A proline sat in a target loop at one side of this binding site, with a valine beside it. Elsewhere in the site lay a group of leucines, flanked by acidic side chains and a lysine near the start of the chain. The target was a hotdog fold thioesterase from the Terrabacteria group, and its partner was a helical minibinder of 88 residues. All structures and changes in binding described here were computed, and none was measured.

Target sequence: MDKPLPDDLASELVYENTIHESLGIRAIEVTADRVVLEMDVTPTVHQPMGLLHGGASAVIAESAASMGSFMNCVPGVEFAVGVDLNITHLRGKRSGMVTATARPIRKGRTVHVWNIDIVGEDGKQVAVARCTLAVRKTAEPAS

Starting binder sequence: SEVRKKIKEAADEIIKILEKDIEKYKDDEEFAEQLETLKLVLEILKELEDPQEIVMDMIWLVYVLRQAGYDKEADEIAELWREYKAAN

This is the structural model for those sequences.
């Protein structure tokens, strides 16, 4: 069961009028069990010393987990809200590209937990993250 | 709008298809999980009216319909999504 969204639909989840557009995050694969996002490492995402900002890594990590959780939630019935992100920065990056891959650790009825690996184009680890999302119900219409 | 009318017409046709399949398999334990998913798809299809949510609802529908084996119906929704985005 892993027919990813067509690229143009997946791009809607990451790009228009959001921080994802500002940072240049693009969707490569979006499924209920795997999300792959990419981001070029340019001055836009640098910290003052010219390395990839740890906060930019945190953004792409949480986005990957959130998109995966969205694919597991019924619109109008439930939604997922990030409640915890733990990220460990393993290697500095000045240029090139990073790829974030989110895979579920747990998809429960009320809690989703995702692992996110961030690697450079050379395959070396840049960061590893765990993201916990709470699954909430949307408000019921008043009758 | 013309695109919203097309979306409504497509949703109505897909609802009929899903209602038929849900009735056909309603007592089949092997399809219980898929039937629950299809019932949720019906709920979304019946309420495709909110302009702020219709774009994201259609994306979810495309994904879920494809996983459930309704590729033709998912492709139709995806094309209507593209028309909607082009008009807005």
């Amino acid at each position: 069961m892993d027919k990813p969204l067509p690229d143009d639909l997946a791009s809607e989840l990451v790009y228009e009028n959001t921080i994802h557009e500002s940072l240049g995050i693009r969707a490569i694969e979006v499924t209920a069990d795997r999300v792959v996002l990419e981001m070029d490492v340019t001055p836009t995402v640098h910290q003052p010393m010219g390395l990839l900002h740890g906060g930019a890594s945190a953004v792409i990590a949480e986005s990957a987990a959130s998109m995966g959780s969205f694919m597991n939630c019924v619109p109008g019935v439930e939604f997922a809200v990030g409640v915890d992100l733990n990220i460990t920065h393993l290697r500095g990056k000045r240029s090139g590209m990073v790829t974030a891959t989110a895979r579920p650790i747990r998809k429960g009825r009320t809690v989703h937990v995702w692992n996110i690996d961030i690697v450079g184009e050379d395959g070396k680890q840049v960061a590893v993250a765990r993201c916990t999302l709470a699954v909430r119900k949307t408000a019921e219409p008043a009758s | 709008s013309e695109v919203r009318k097309k979306i409504k017409e497509a949703a109505d046709e897909i609802i009929k298809i899903l209602e038929k399949d849900i009735e056909k398999y309603k007592d089949d334990e092997e399809f219980a999980e898929q039937l629950e998913t299809l019932k949720l798809v019906l709920e979304i299809l019946k309420e495709l009216e909110d302009p702020q949510e219709i774009v994201m609802d259609m994306i979810w529908l495309v994904y879920v319909l494809r996983q459930a084996g309704y590729d033709k119906e998912a492709d139709e929704i995806a094309e209507l999504w593209r028309e909607y985005k082009a008009a807005n």

The binder's helix 3 crossed the site, helix 2 met the target loop at V74 and P75, and helix 4 supplied salt bridges. Each candidate was made from the template, meaning the best design so far. Every swap was in the binder.

The first candidate was R66→Y in helix 3, where arginine lay against target K3 and hydrogen-bonded to it through its own backbone. It ranked lower than the starting design. No reliable bound arrangement emerged, so the reason was uncertain, though a rigid ring may have fitted this edge less well than a flexible chain.

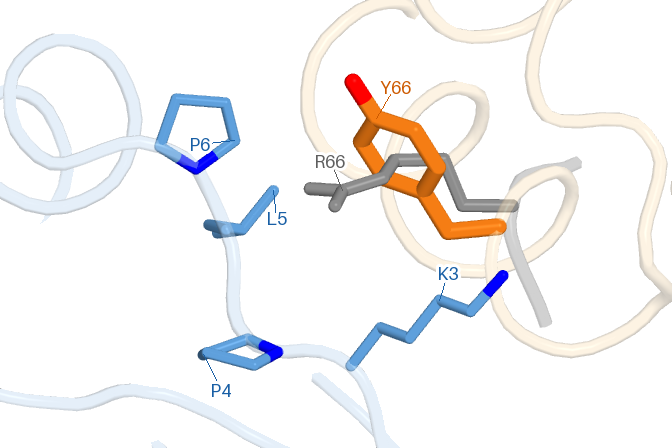
R66→Y near target K3, P4, L5 and P6, with the old side chain gray, the new one orange and target residues blue. Throughout, dashed lines are the polar contacts of just the one model drawn; the discussion ignores those that don't recur across predictions.

I59→S + Y63→F changed the middle of helix 3. I59 touched target L5, L9 and E12, while Y63 touched target L5, T31, A32 and M71 and hydrogen-bonded to the A32 backbone. Predicted affinity fell sharply, and the binder could not be placed with confidence. Hydrophobic bulk and a hydroxyl were removed together, so their costs could not be separated.

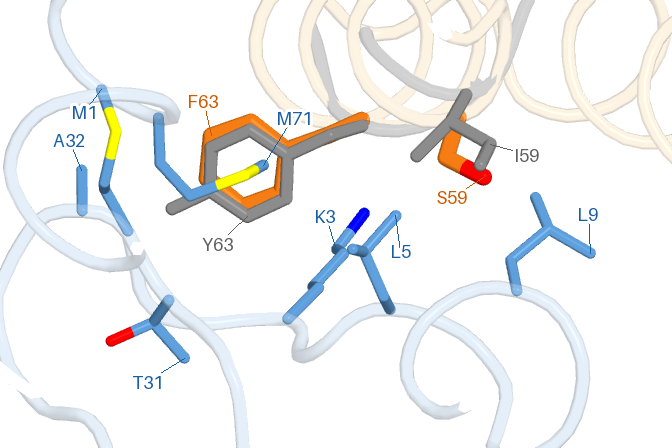
I59→S + Y63→F overlaid on the template's pose, near target L5, L9, T31, A32 and M71.

Q67→E replaced a helix 3 glutamine that rested against target K3 and hydrogen-bonded to its backbone. The swap was predicted to destabilize the complex greatly, leaving its geometry uncertain. Glutamate has nearly the same shape but cannot donate a side-chain hydrogen bond, which may have mattered more than any attraction to the lysine.

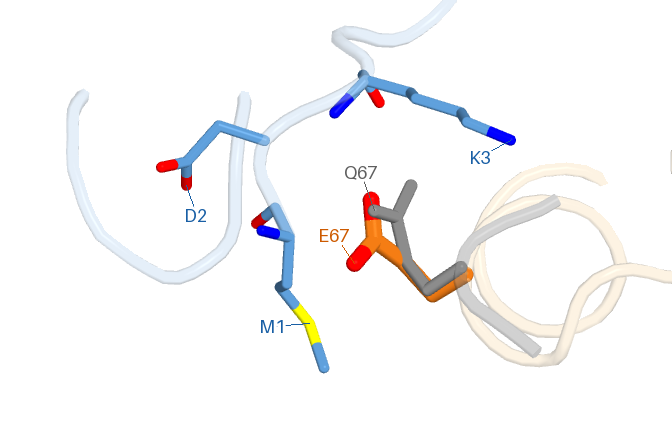
Q67→E overlaid on the template's pose, beside target M1, D2 and K3.

I59→R + W81→V altered both the isoleucine facing the target's leucines and a helix 4 tryptophan that covered target D8, L9 and E12. This candidate ranked far lower and gave no dependable binding mode. A charge among the leucines or a gap left by the ring could have been responsible.

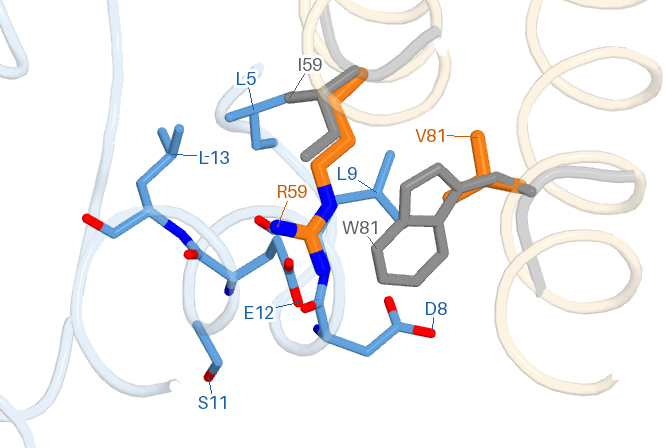
I59→R + W81→V overlaid on the template's pose, near target L5, D8, L9, E12 and L13.

In I59→L + Q67→Y, the isoleucine against target L5, L9 and E12 became its isomer, and the glutamine bonded to target K3 became aromatic. Predicted affinity decreased steeply, and the new contacts could not be established. Either the altered branching or the loss of the amide might have explained it.

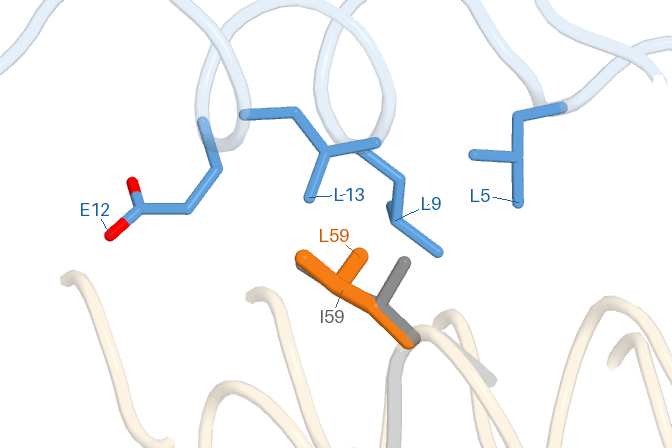
I59→L overlaid on the template's pose, among target L5, L9, E12 and L13.

I59→D changed the same isoleucine on its own. A large fall in predicted affinity followed, with no trustworthy placement of the binder. Aspartate was probably doubly unsuitable, being costly to bury against target L5 and L9 and repelled by target E12.

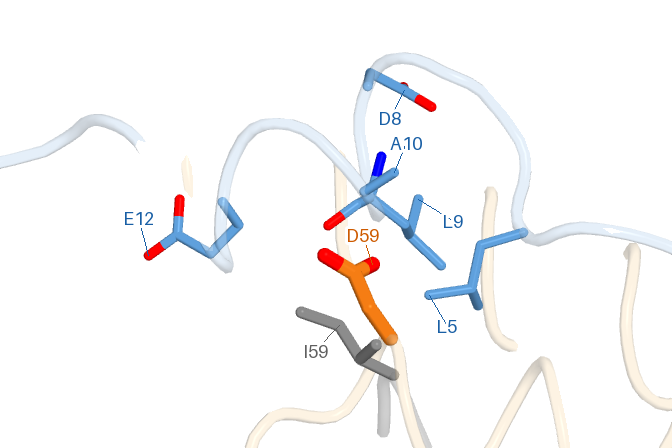
I59→D overlaid on the template's pose, near target L5, D8, L9 and E12.

K85→R kept the charge of a helix 4 lysine that formed a salt bridge with target E12. The candidate ranked far lower, and its interface was unresolved. Arginine's broad, flat tip has a different bonding geometry, but no contacts were available to explain so large an effect.

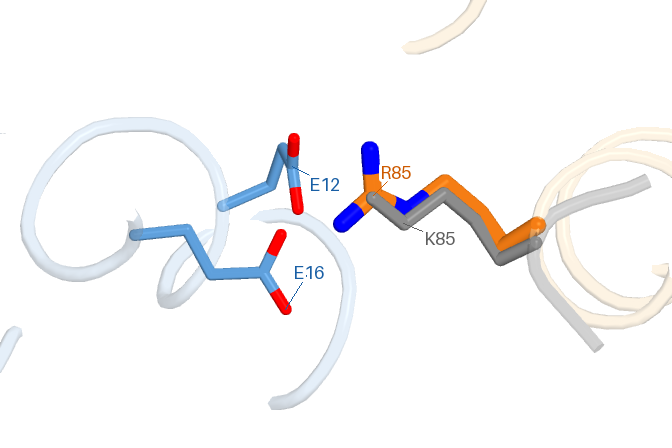
K85→R overlaid on the template's pose, beside target E12 and E16.

K85→N exchanged that same partner of target E12 for a short, neutral amide. It was predicted to destabilize the complex severely, again without a reliable structure. Taken together, the two swaps suggested that this position depended on lysine's particular reach and shape as well as its charge.

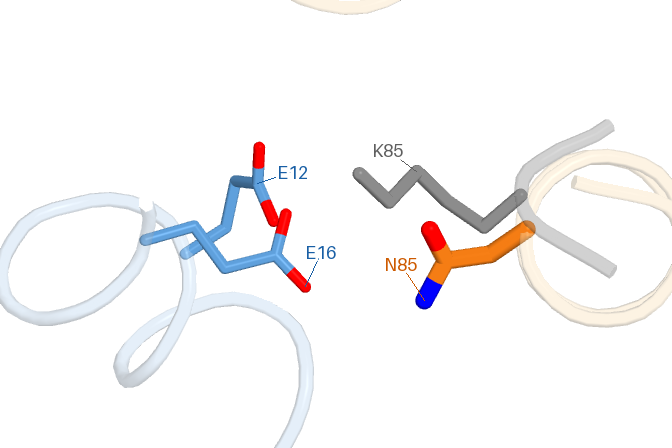
K85→N overlaid on the template's pose, beside target E12 and E16.

D57→R reversed the charge of a helix 3 residue that only grazed target P75. Predicted affinity rose, and this candidate became the template. The arginine lay against P75, while binder T37, V41 and W60 gained contacts with target V74, P75 and F70, respectively. Its long aliphatic stem probably offered the proline ring a better surface than a short carboxylate had.

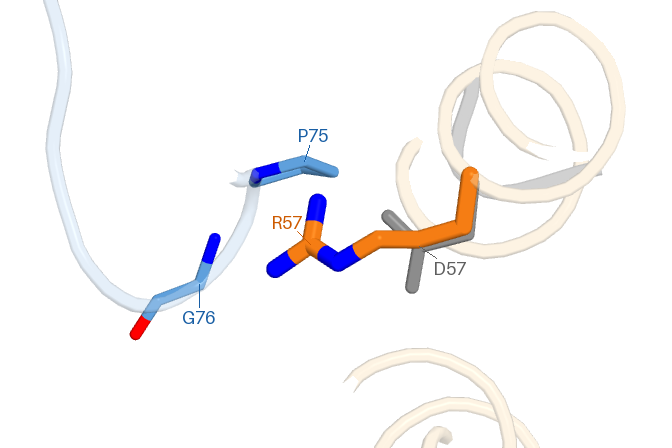
D57→R beside target P75 and G76.

R82→Y replaced the helix 4 arginine that paired with target D8. Against the new template, predicted affinity decreased greatly. The bound arrangement was uncertain, but tyrosine cannot form a salt bridge, making the loss of that pairing a likely cause.

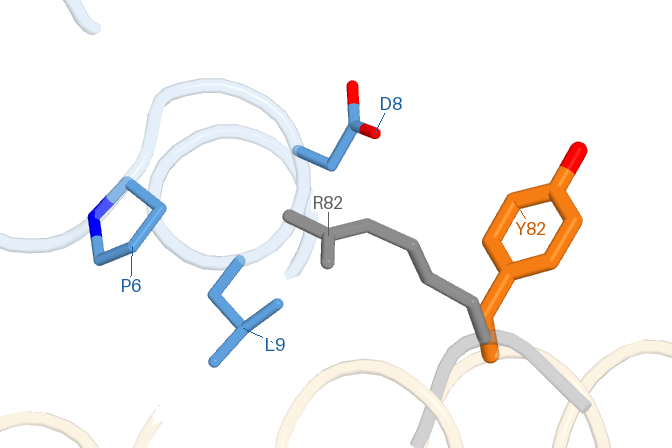
R82→Y near target P6, D8 and L9.

W81→F put a smaller aromatic ring where tryptophan touched target D8, L9 and E12. The swap was predicted to stabilize the complex and was carried forward with R57. Phenylalanine kept L9 and E12 but gave up D8, and binder M56 gained a contact with target Y15. The compact ring may have let the helices settle better while still covering the leucine.

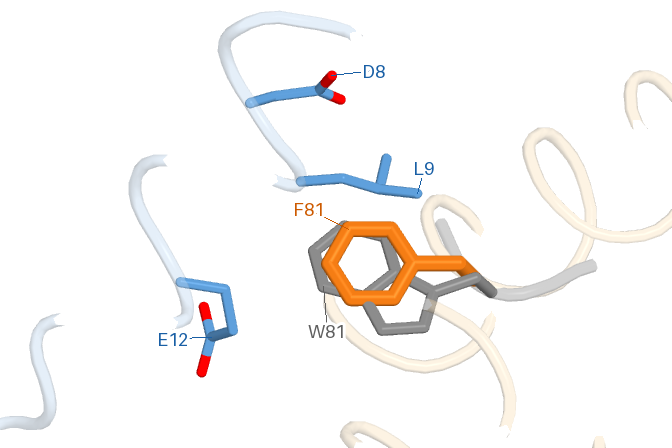
W81→F against target D8, L9 and E12.

T37→W + I59→V enlarged a helix 2 residue touching target V74 and shortened the isoleucine, which by now reached target L13 as well as L5, L9 and E12. The pair ranked lower. W37 kept V74 and added target V77, whereas V59 lost L13. Poorer filling of the leucine patch was a plausible cause, although the tryptophan could also have contributed.

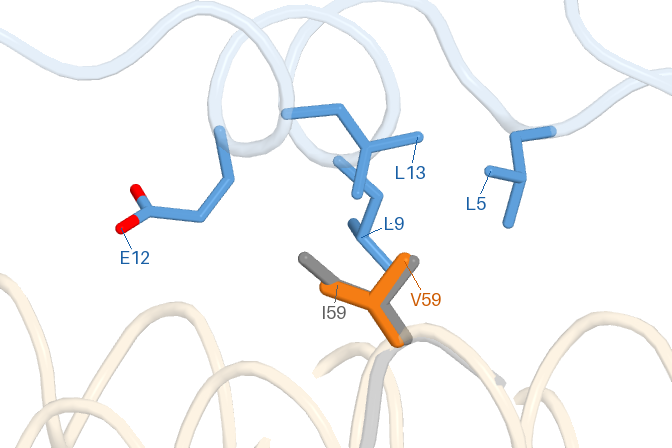
I59→V among target L5, L9, E12 and L13.

V41→R + R66→M changed a helix 2 valine resting on target P75 and the arginine alongside target K3. Predicted affinity fell a long way. M66 still touched K3, but R41 met target V74 instead of P75. Binder T37 lost V74, and binder R57 gained a hydrogen bond to the P75 backbone. The rearrangement suggested a disturbed fit at the loop, though neither swap was tested alone.

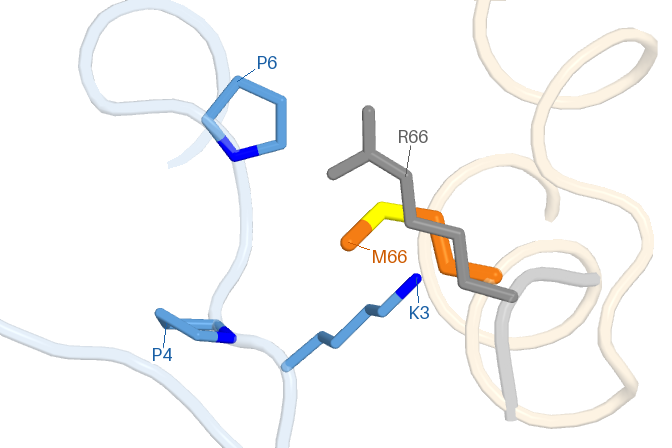
R66→M near target K3, P4 and P6.

Y63→L removed the ring that touched target L5, T31, A32 and M71 and, in this template, hydrogen-bonded to target D2 and the A32 backbone. Predicted affinity was essentially unchanged, and the template kept its tyrosine. Leucine preserved the packing without those hydrogen bonds. Binder V62 gained target L5, while binder Q67 lost its bond to target K3. Nonpolar coverage thus seemed to matter more here than the hydroxyl, which pointed toward serine as the main liability in I59→S + Y63→F.

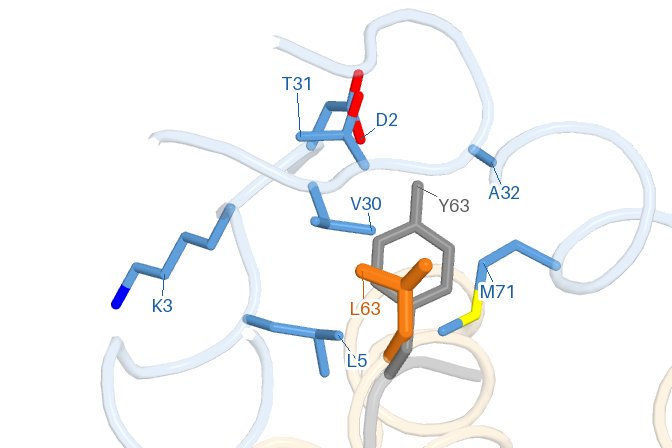
Y63→L near target D2, L5, T31, A32 and M71.

V41→A trimmed the valine that lay against target P75. This was predicted to destabilize the complex strongly. Alanine made no lasting target contact, and although binder I44 gained target V74, binder T37, V55 and R57 lost their contacts with V74, E12 and P75, respectively. The valine appeared to support the seating of the binder well beyond its own small footprint.

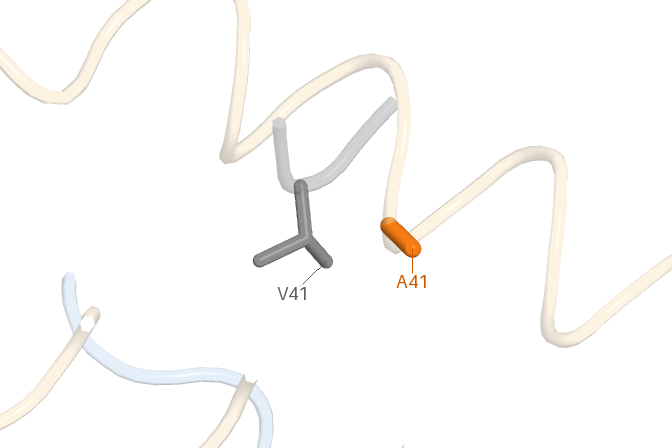
V41→A with the old binder overlaid on the new pose and no target residue close enough to be drawn.

V55→R + R57→H changed two helix 3 residues, the valine touching target E12 and the arginine touching target P75. The candidate ranked higher, and both swaps entered the template. H57 stayed against P75, while R55 only brushed E12. Histidine's flat ring may have suited the proline, and arginine may have benefited from the acidic surroundings, but the contacts did not explain the gain or assign it to either swap.

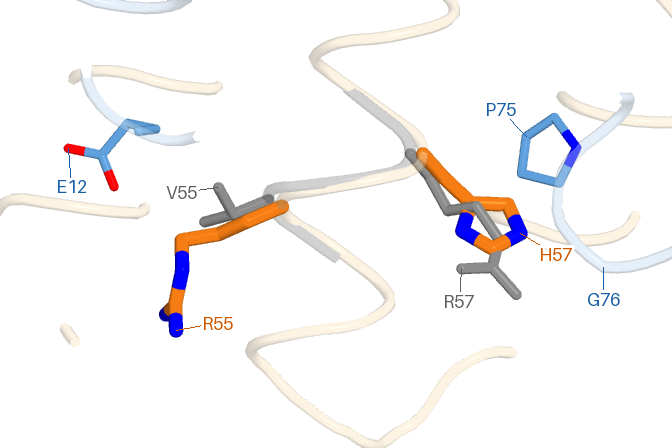
V55→R + R57→H with target E12, P75 and G76.

W60→K + Q67→F replaced two helix 3 residues bonded to the target's backbone, W60 at C73 and Q67 at K3. The tryptophan also covered target F70, M71, V74 and P75. Predicted affinity decreased sharply. K60 retained F70 and P75 and bonded to the F70 backbone, while F67 merely skimmed target M1. Binder R66 gained a bond to the target P4 backbone, and binder Q52 lost target Y15. The new bonds probably could not offset losing the broad ring, the amide or both.

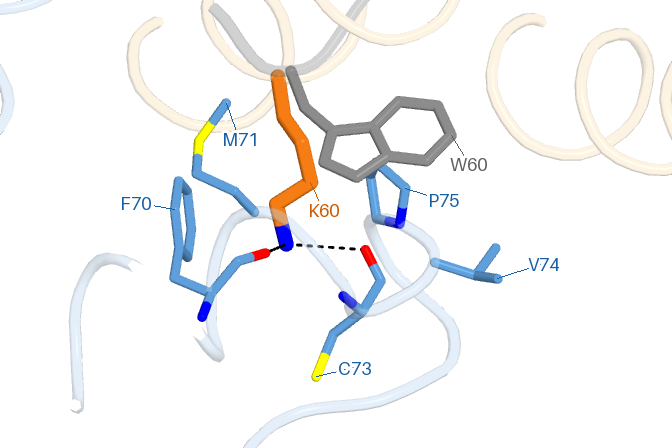
W60→K near target F70, M71, C73, V74 and P75.

V64→H changed a helix 3 valine that had no persistent contact with the target. Predicted affinity increased, so H64 joined the template. The histidine hydrogen-bonded to the backbone of target M71, although binder W60 lost its contact with M71 and binder M56 lost target Y15. A longer, polar side chain apparently gained more from reaching the backbone than those contacts had been worth.

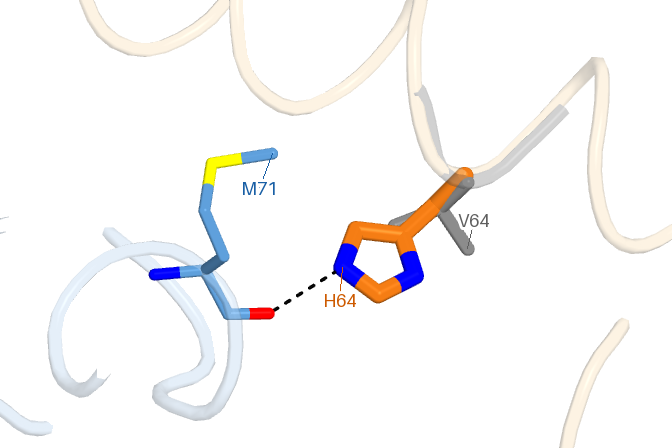
V64→H beside target M71.

I59→T + Y63→H made two central residues more polar. I59 touched target L5, L9, E12 and L13, and Y63 lay against target L5, T31, A32 and M71 with a bond to the A32 backbone. This candidate ranked lower. T59 lost E12, while H63 hydrogen-bonded to target D2 and the K3 and A32 backbones. Binder R55 gained packing against E12 as binder K85 lost it, and binder Q67 lost its bond to K3. The added hydrogen bonds may not have repaid the cost of burying polar groups, though the two swaps were not separated.

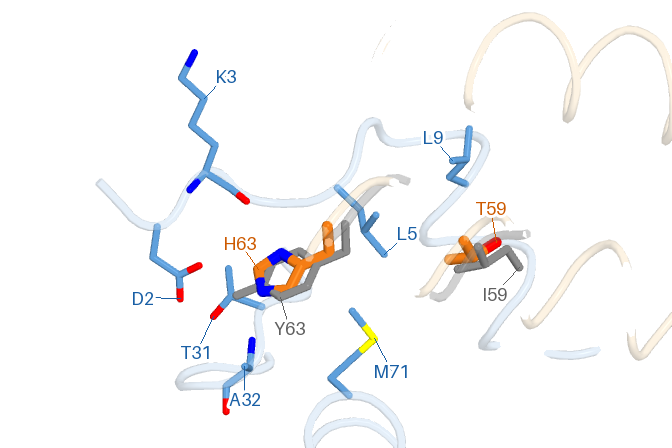
I59→T + Y63→H near target D2, K3, L5, L9, T31, A32 and M71.

The best design overall carried V55→R + D57→H + V64→H + W81→F. It ranked far higher than the starting binder, and its interface was predicted with confidence.

Final binder sequence: SEVRKKIKEAADEIIKILEKDIEKYKDDEEFAEQLETLKLVLEILKELEDPQEIRMHMIWLVYHLRQAGYDKEADEIAELFREYKAAN

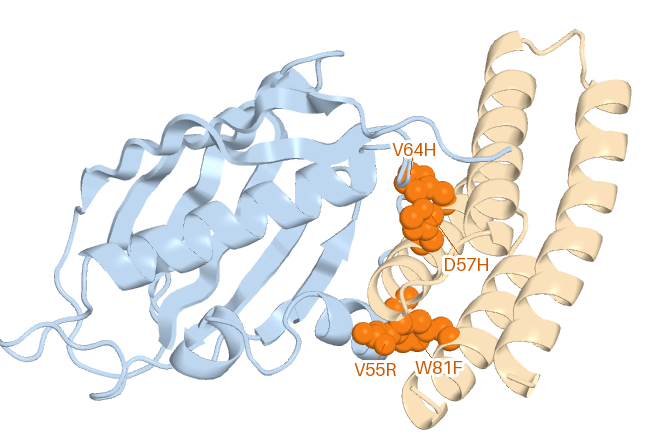
The final complex, with the target pale blue, the binder pale orange and the side chains that differ from the start as orange spheres.

The predictions favored a binder with a closely fitted hydrophobic center. Against the target's leucines, this meant isoleucine at binder position 59, phenylalanine over tryptophan at 81, and either tyrosine or leucine at 63. Around target F70 to P75, it meant valine at 41, the retained tryptophan at 60, a side chain able to lie against proline at 57, such as histidine or arginine, and histidine at 64 to reach the M71 backbone.

At the polar rim, the favored designs kept binder Q67 for the target K3 backbone, R66 nearby, R82 for target D8 and K85 for target E12. R55 was favored only in combination with H57. The predictions argued against charge at 59, an acid at 57 or 67, a smaller side chain at 41, and tyrosine at 66 or 82. Even exchanging lysine for arginine at 85 carried a large predicted cost, so matching the target's charge was not enough on its own.